Sequence variants of a minibinder against an FhaA N-terminal domain-containing protein

The target is an FhaA N-terminal domain-containing protein from Actinomycetes.

Target sequence: MSLPSEVQDRLACVANLLARPGQLDGVRIRCCAELLRTAVERSVARACGAENTDRPVHALLISLPSHVDADLAHDASQLWHALSRAIRHHGYELTPTVAELTGWHADTASVAASLRPTLTLSGNIDLT

Starting binder sequence: MTEEERTTLAIFRPAHASGVRFGDNVLFQVLQIGRMMGFPEELLRRLVDEGVVPREVFEAAIRS

In silico complex, binder last:
Amino acid sequence: MSLPSEVQDRLACVANLLARPGQLDGVRIRCCAELLRTAVERSVARACGAENTDRPVHALLISLPSHVDADLAHDASQLWHALSRAIRHHGYELTPTVAELTGWHADTASVAASLRPTLTLSGNIDLT
Amino acid sequence: MTEEERTTLAIFRPAHASGVRFGDNVLFQVLQIGRMMGFPEELLRRLVDEGVVPREVFEAAIRS
């Protein structure tokens, strides 16, 4: 079973950035956080049946509990906010560590996989 | 291109020589991030010259 290509590509890019040797720099931190946040946003939009719309992310997050389990919707929202905070990091604040980014990478993969629509008889009828 | 520049811009290439390239949407996003972080346009243009980034993706990222 596979994730959408745009999500899978972003997860692969983050894995590539985190696998590189050397100290984590601002470019890699920003790229990882932005790529992961976008992967979460695309996964949420797909779960809401809004993949091809320009709806604001907050509206999608509010709608998400109507499409998936409430705990999953909460986890996706919490992850999105954590990534957004990492993106807005300023010089005096602690930078994300490799361990934090690795955790967020794993969390994003898990949330995206869980948000993936299943082919079930229970009513996947959001065909467009 | 200096070694520091090459190392920093390696984010556009897969770390492993698998032949897999990143999709255009990923390349577009990473280019925009590089611009926001102050990479000069000339440095990013080398990626097009080297064949790493499609010209259309680069031009779209520079215009936006």
């Amino acid at each position: 079973m596979s994730l959408p290509s745009e999500v899978q590509d972003r997860l692969a890019c983050v894995a590539n950035l985190l696998a590189r040797p050397g100290q984590l720099d601002g470019v890699r931190i920003r790229c990882c956080a932005e790529l992961l946040r976008t992967a979460v946003e695309r996964s949420v939009a797909r779960a809401c049946g809004a993949e091809n719309t320009d709806r604001p992310v907050h509206a999608l997050l509010i709608s998400l509990p109507s499409h998936v389990d409430a705990d999953l919707a909460h986890d996706a929202s919490q992850l999105w906010h954590a990534l957004s905070r990492a993106i807005r990091h300023h010089g005096y604040e602690l930078t994300p560590t490799v361990a934090e980014l690795t955790g967020w990478h794993a969390d994003t993969a898990s949330v995206a996989a869980s948000l993936r629509p299943t082919l079930t008889l229970s009513g996947n009828i959001d065909l467009t | 291109m200096t070694e520091e520049e090459r190392t920093t811009l390696a984010i556009f290439r897969p770390a492993h020589a698998s032949g897999v390239r990143f999709g255009d949407n990923v390349l577009f996003q990473v280019l925009q991030i590089g611009r926001m972080m102050g990479f000069p346009e000339e440095l990013l243009r080398r990626l097009v010259d080297e064949g790493v980034v499609p010209r259309e993706v680069f031009e779209a990222a520079i215009r936006s």

Every structure and outcome described here is a prediction from a structural model, plausible but unverified by experiment.

1. In terms of predicted binding, Pro14→Glu with Phe22→Met is a large step backward from the starting binder, which remains the working design. Both positions lie in a binder loop, where Pro14 grazes the target's Asn16 and Arg20, and Phe22 rests against the target's Cys13 and Asn16. The variant cannot be placed reliably on the target, so its contacts cannot show how the blame is shared.

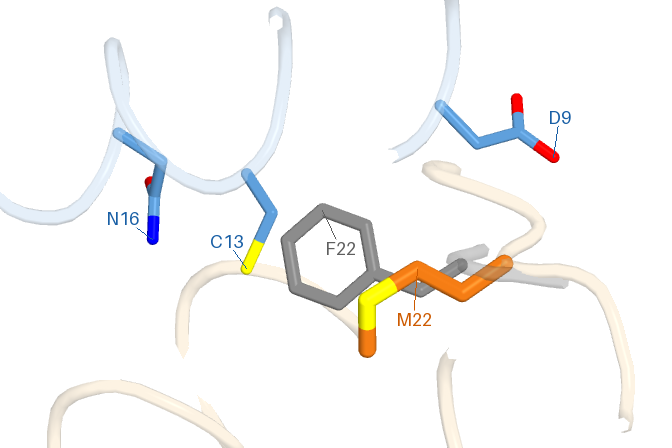
Phe22→Met, with the variant overlaid on the earlier pose, showing the old side chain in gray, the new one in orange, and target residues Asp9, Cys13 and Asn16 in blue. Here and below, any dashes link polar atoms that lie close in one sampled model; the text follows the consensus of the predictions, so the two can differ.

2. Pro14→Asn alone, compared with the working design, is predicted to reduce affinity sharply. Again no dependable bound structure emerges. Since proline makes so little contact with the target, one possible reading is that it supports a loop shape that asparagine maintains poorly. Pro14 stays.

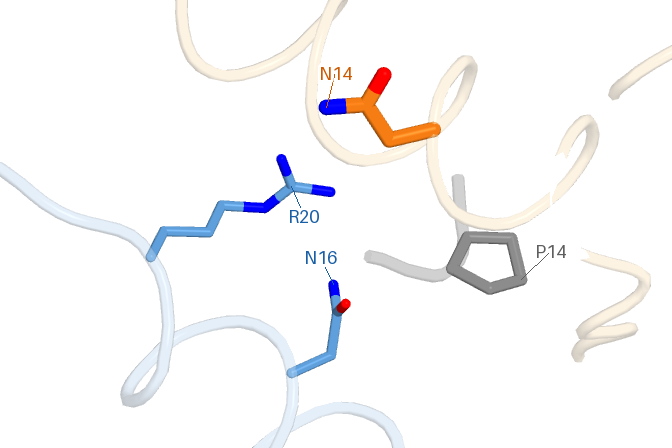
Pro14→Asn, with the variant overlaid on the earlier pose, beside target residues Asn16 and Arg20.

3. Carrying Val30→Leu, the binder is greatly improved in predicted binding over the working design. This side chain, in the binder's second helix, changes its packing partner from the target's Leu35 to Cys31. Leucine reaches farther than valine and generally suits a helix better, and either property may contribute. Elsewhere, the backbone of binder Ile11 gains a hydrogen bond to target Arg20, while that of binder Ala15 loses its bond to target Asn16. Leu30 joins the working design.

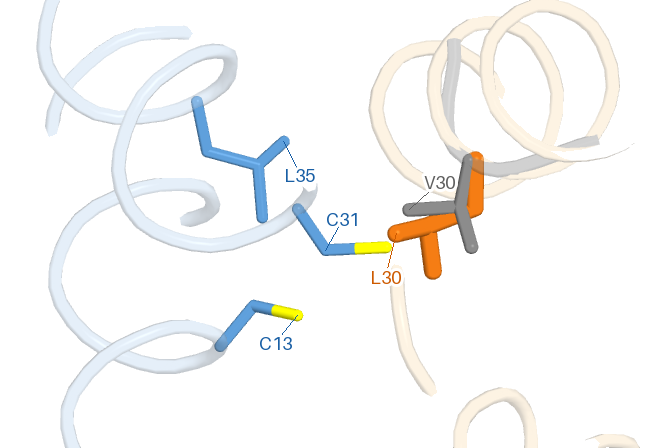
Val30→Leu, shown with target residues Cys13, Cys31 and Leu35.

4. In terms of modelled binding, Ile11→Glu is a step backward from the working design. From the binder's first helix, isoleucine lies against the target's Leu17, Val27 and Arg28. Glutamate forms salt bridges with target Arg20 and Arg28, but it gives up Leu17 and brings its negative charge near target Asp25. The new ion pairs apparently fail to repay the repulsion and lost nonpolar contact, and Ile11 is retained.

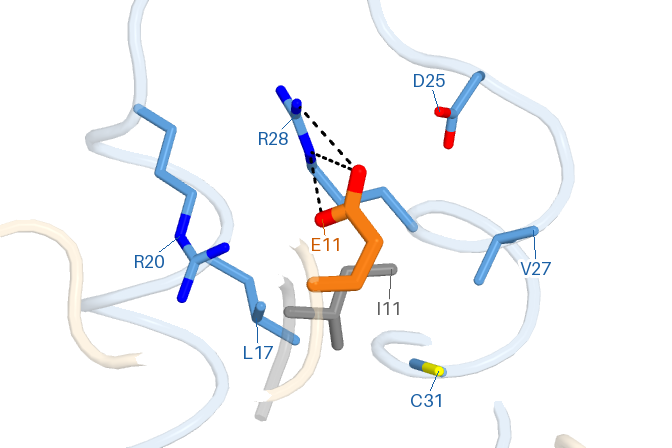
Ile11→Glu among target residues Leu17, Arg20, Asp25, Val27, Arg28 and Cys31.

5. Phe22→Trp with Gly23→Ser, compared with the working design, is predicted to enhance affinity. In the binder's loop, tryptophan presents a larger ring to the same target residues, Cys13 and Asn16. Serine packs against and hydrogen-bonds to target Asp9, which glycine only brushed. Backbone hydrogen bonds from binder Ile11 to target Arg20 and from binder Asn25 to target Arg10 are lost. Either mutation could account for the net gain, and both are carried forward.

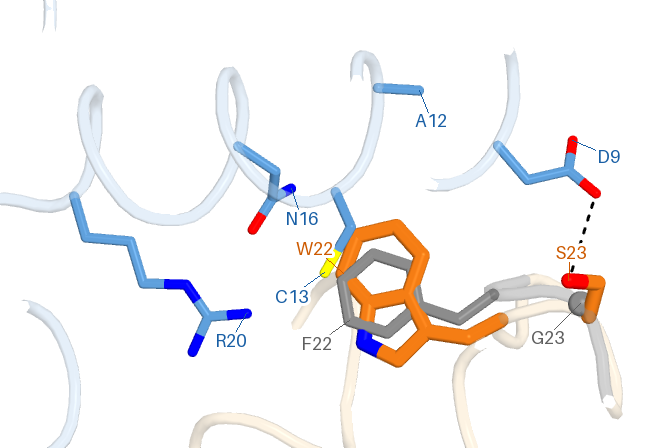
Phe22→Trp and Gly23→Ser, with target residues Asp9, Ala12, Cys13, Asn16 and Arg20.

6. Carrying Pro14→Asn, the updated working design is impaired in predicted binding. Here the backbone of Pro14 hydrogen-bonds to target Asn16. Asparagine loses that bond and only skims target Arg20, while the neighboring binder residue Arg13 loses its backbone bond to Arg20. This fits the idea that asparagine disturbs how the loop presents its backbone, and the mutation is again set aside.

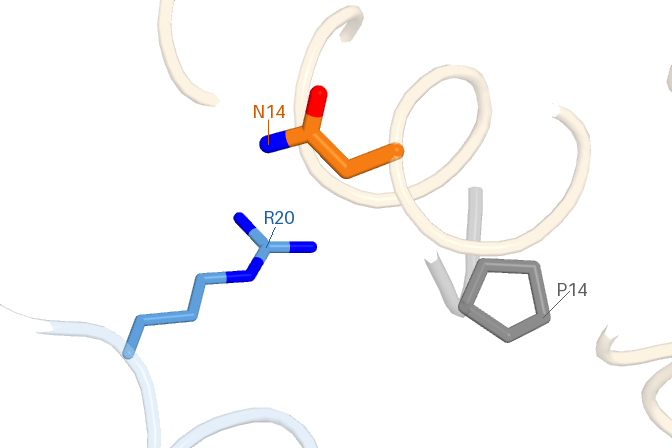
Pro14→Asn near target Arg20, with the old binder overlaid on the new pose.

7. In terms of computed binding, Gln29→Glu is neither a gain nor a loss relative to the working design. Glutamine, in the binder's second helix, hydrogen-bonds to the target's Arg10, Thr38 and Glu34 backbone, and packs against Leu35 and Thr38. Glutamate keeps the packing and the Thr38 bond and forms a salt bridge with Arg10, to which binder Asn25 also regains its backbone bond. However, the bond to Glu34 gives way to a close approach of like charges. These effects plausibly cancel, and Gln29 stays.

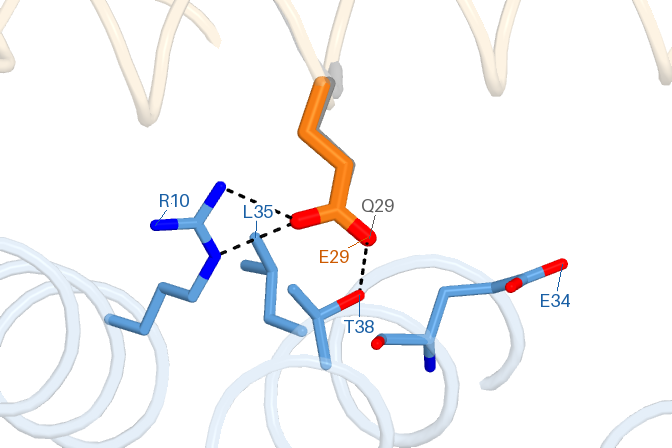
Gln29→Glu, shown with target residues Arg10, Glu34, Leu35 and Thr38.

8. Leu30→Val with Phe39→Tyr, compared with the working design, is predicted to reduce affinity greatly. Valine shifts from target Cys31 back to Leu35, and binder Gln29 stops packing against target Thr38. At binder loop position 39, either ring rests on target Val27. Given variant 3, the return to valine is the likelier cause, although tyrosine is not tested separately. Neither mutation is kept.

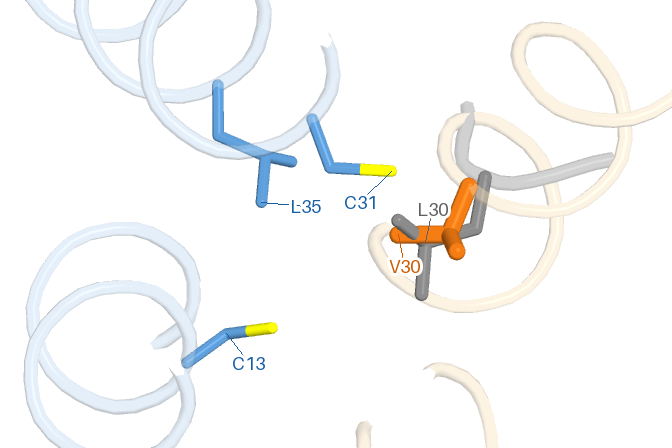
Leu30→Val beside target residues Cys13, Cys31 and Leu35.

9. Carrying Arg13→Glu, the binder is expected to bind more weakly than the working design. With either side chain, this loop position hydrogen-bonds to target Arg20 through its backbone, so the contacts do not explain the decline. The charge reversal might affect the loop itself or act at longer range. Arg13 remains.

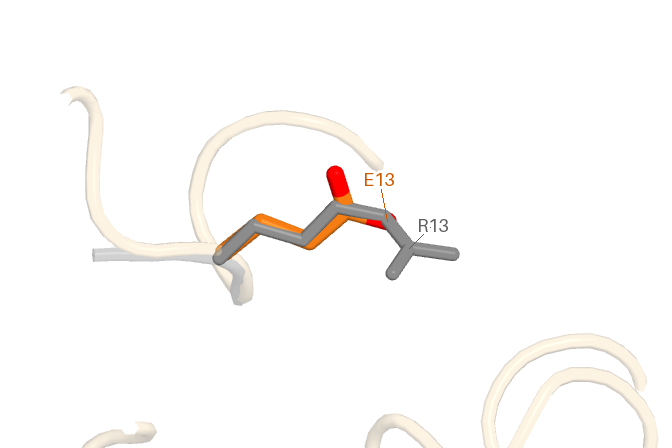
Arg13→Glu, with no target residue near enough to be drawn.

10. For predicted binding, Trp22→Met is a setback relative to the working design. Methionine still reaches target Cys13 but loses the contact that tryptophan makes with target Asn16. Phenylalanine also touched both, which suggests that a broad aromatic ring spans this patch better than a slender, flexible chain. Trp22 is retained.

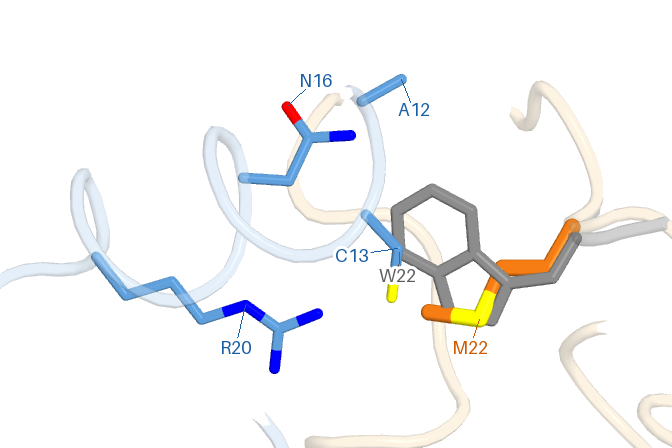
Trp22→Met, shown with target residues Ala12, Cys13, Asn16 and Arg20.

11. Leu30→Ile with Met37→Arg, compared with the working design, is predicted to weaken affinity by a wide margin. Isoleucine trades leucine's packing against target Cys31 for glancing contacts. Farther along the second helix, methionine lies against target Val27 and Arg30, whereas arginine meets Gly26 and Val27 and places a positive charge near Arg30. Binder Gln29 also loses its packing against target Thr38, though binder Trp22 and Ile33 gain contacts. Poor fit and repulsion may both contribute, and the pair is dropped.

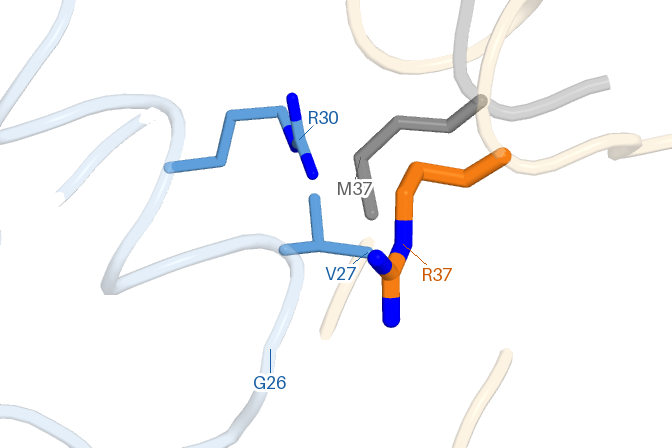
Met37→Arg beside target residues Gly26, Val27 and Arg30.

12. Carrying Thr8→Phe, the binder is improved in modelled binding relative to the working design. Both side chains reach target Val27 from the binder's first helix, but phenylalanine offers a larger nonpolar surface, which probably suits valine better. Binder Ile11 also gains packing against target Arg28, as does binder Trp22 against target Ala12, so part of the benefit may be indirect. Phe8 enters the working design.

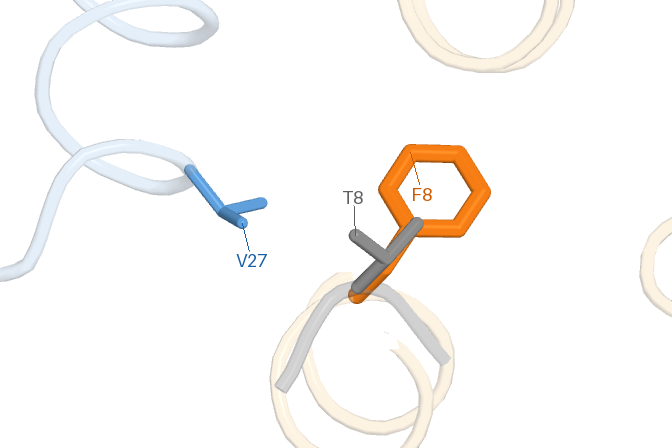
Thr8→Phe, shown with target residue Val27.

13. In terms of predicted binding, Phe8→Asp is a step down from the working design. Aspartate scarcely reaches target Val27, and a short, charged group is probably a poor match for that nonpolar side chain. Binder Phe39 picks up contact with Val27, but binder Glu4 loses it. The packing of binder Ile11 against target Arg28 and the backbone bond from binder Pro14 to target Asn16 also disappear. Phe8 stays.

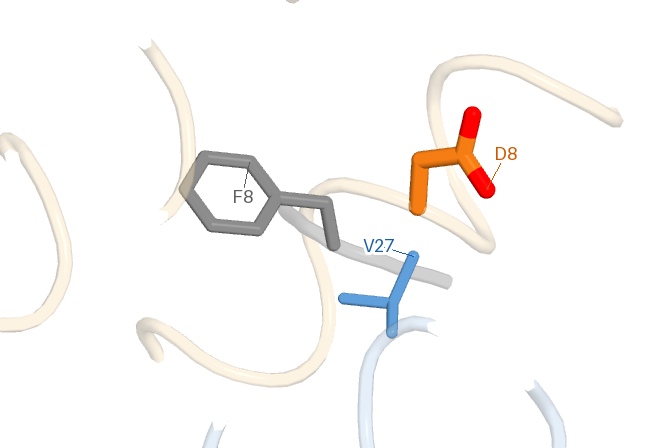
Phe8→Asp beside target residue Val27.

14. Gln29→Leu with Glu42→Asp, compared with the working design, is predicted to lower affinity. Leucine rests against target Arg10 and Leu35 but cannot reproduce glutamine's hydrogen bonds to Arg10, Thr38 and the Glu34 backbone. Position 42, in the binder's third helix, has no lasting contact with the target in either form. The missing polar bonds are therefore the likelier cause, although the mutations are not separated and other contacts shift too. Neither is adopted.

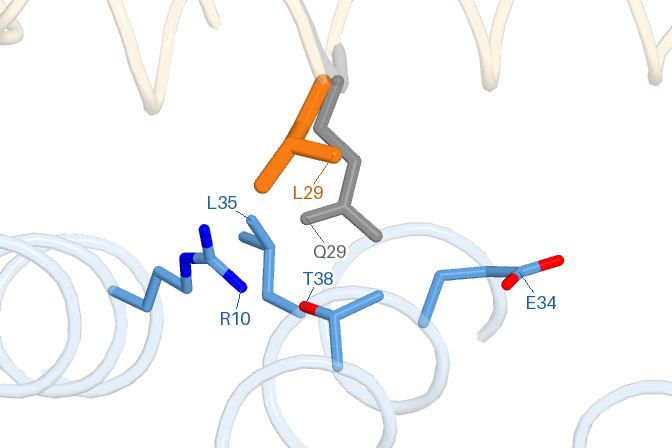
Gln29→Leu among target residues Arg10, Glu34, Leu35 and Thr38.

15. Carrying Ile11→Val, the binder is severely impaired in predicted binding relative to the working design. Isoleucine at this stage nestles among the target's Leu17, Val27, Arg28 and Cys31. Valine is only one carbon smaller, yet the variant has no trustworthy bound arrangement to inspect. Together with the glutamate result, this suggests that the site needs both reach and nonpolar character. Ile11 is kept.

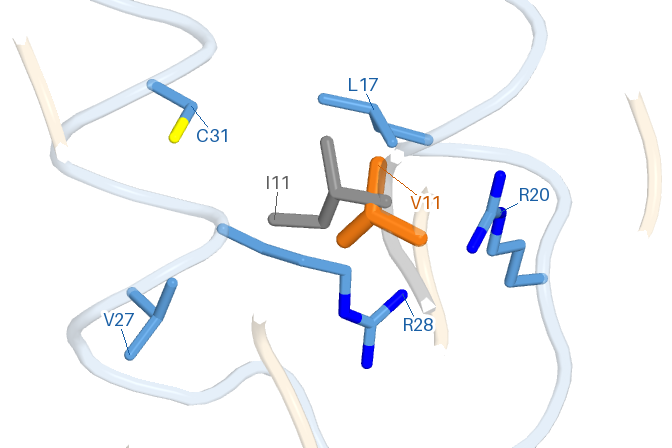
Ile11→Val, with the variant overlaid on the earlier pose, among target residues Leu17, Arg20, Val27, Arg28 and Cys31.

16. In terms of computed binding, Glu4→Ile with Pro14→Tyr is about level with the working design. In the binder's first helix, isoleucine only brushes target Val27, against which glutamate packed. Tyrosine gives up proline's backbone bond to target Asn16 but leans on target Arg20, whose hydrogen bond to the binder's backbone moves from Arg13 to Ile11. Proline thus appears replaceable in this combination, perhaps because the aromatic ring supplies packing that asparagine does not. The working design is left unchanged.

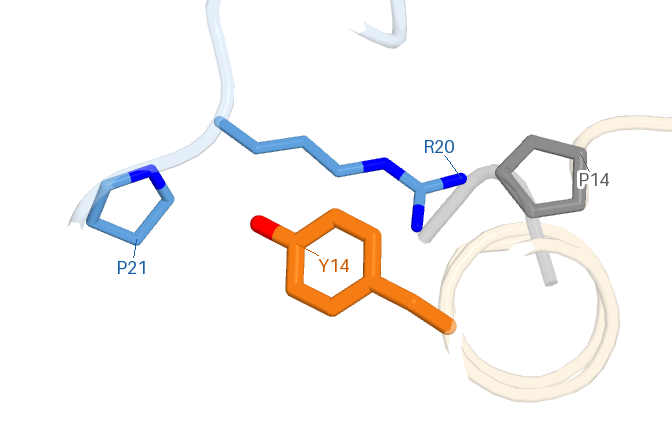
Pro14→Tyr near target residues Arg20 and Pro21, with the old binder overlaid on the new pose.

The best design of the series carries Thr8→Phe, Phe22→Trp, Gly23→Ser and Val30→Leu, and is predicted to bind far better than the starting binder.

Final binder sequence: MTEEERTFLAIFRPAHASGVRWSDNVLFQLLQIGRMMGFPEELLRRLVDEGVVPREVFEAAIRS

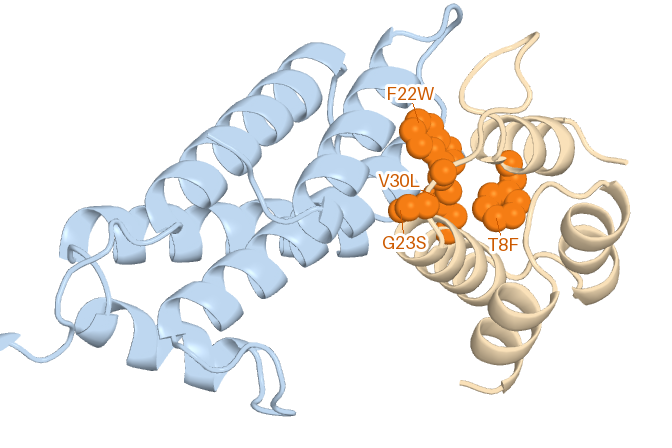
The whole final complex, with the target in pale blue, the binder in pale orange, and the side chains that differ from the start as orange spheres.

Against this target, the predictions favor well-fitted nonpolar side chains around its Leu17, Val27 and Cys31. The clearest preferences are for isoleucine at binder position 11 and leucine at 30, with a further gain from phenylalanine at 8. Binder Val26, Ile33 and Met37 add packing along the second helix, though none is varied alone. In the binder's loop, the favored pairing is tryptophan at 22, covering target Cys13 and Asn16, with serine at 23, bonded to target Asp9. Binder Ala10, Arg13 and Pro14 hold target Arg20 and Asn16 through backbone hydrogen bonds, while binder position 29 appears to need a polar partner for target Arg10 and Thr38, either glutamine or glutamate.

The predictions disfavor acidic residues at binder positions 8, 11 and 13, valine at 11 or 30, asparagine at 14 and methionine at 22. Leucine at 29, isoleucine at 30 and arginine at 37 are also suspect, though each appears only alongside another mutation. Although the target presents several arginines, neither variant that adds salt bridges to them improves predicted binding, so close packing looks like the better priority.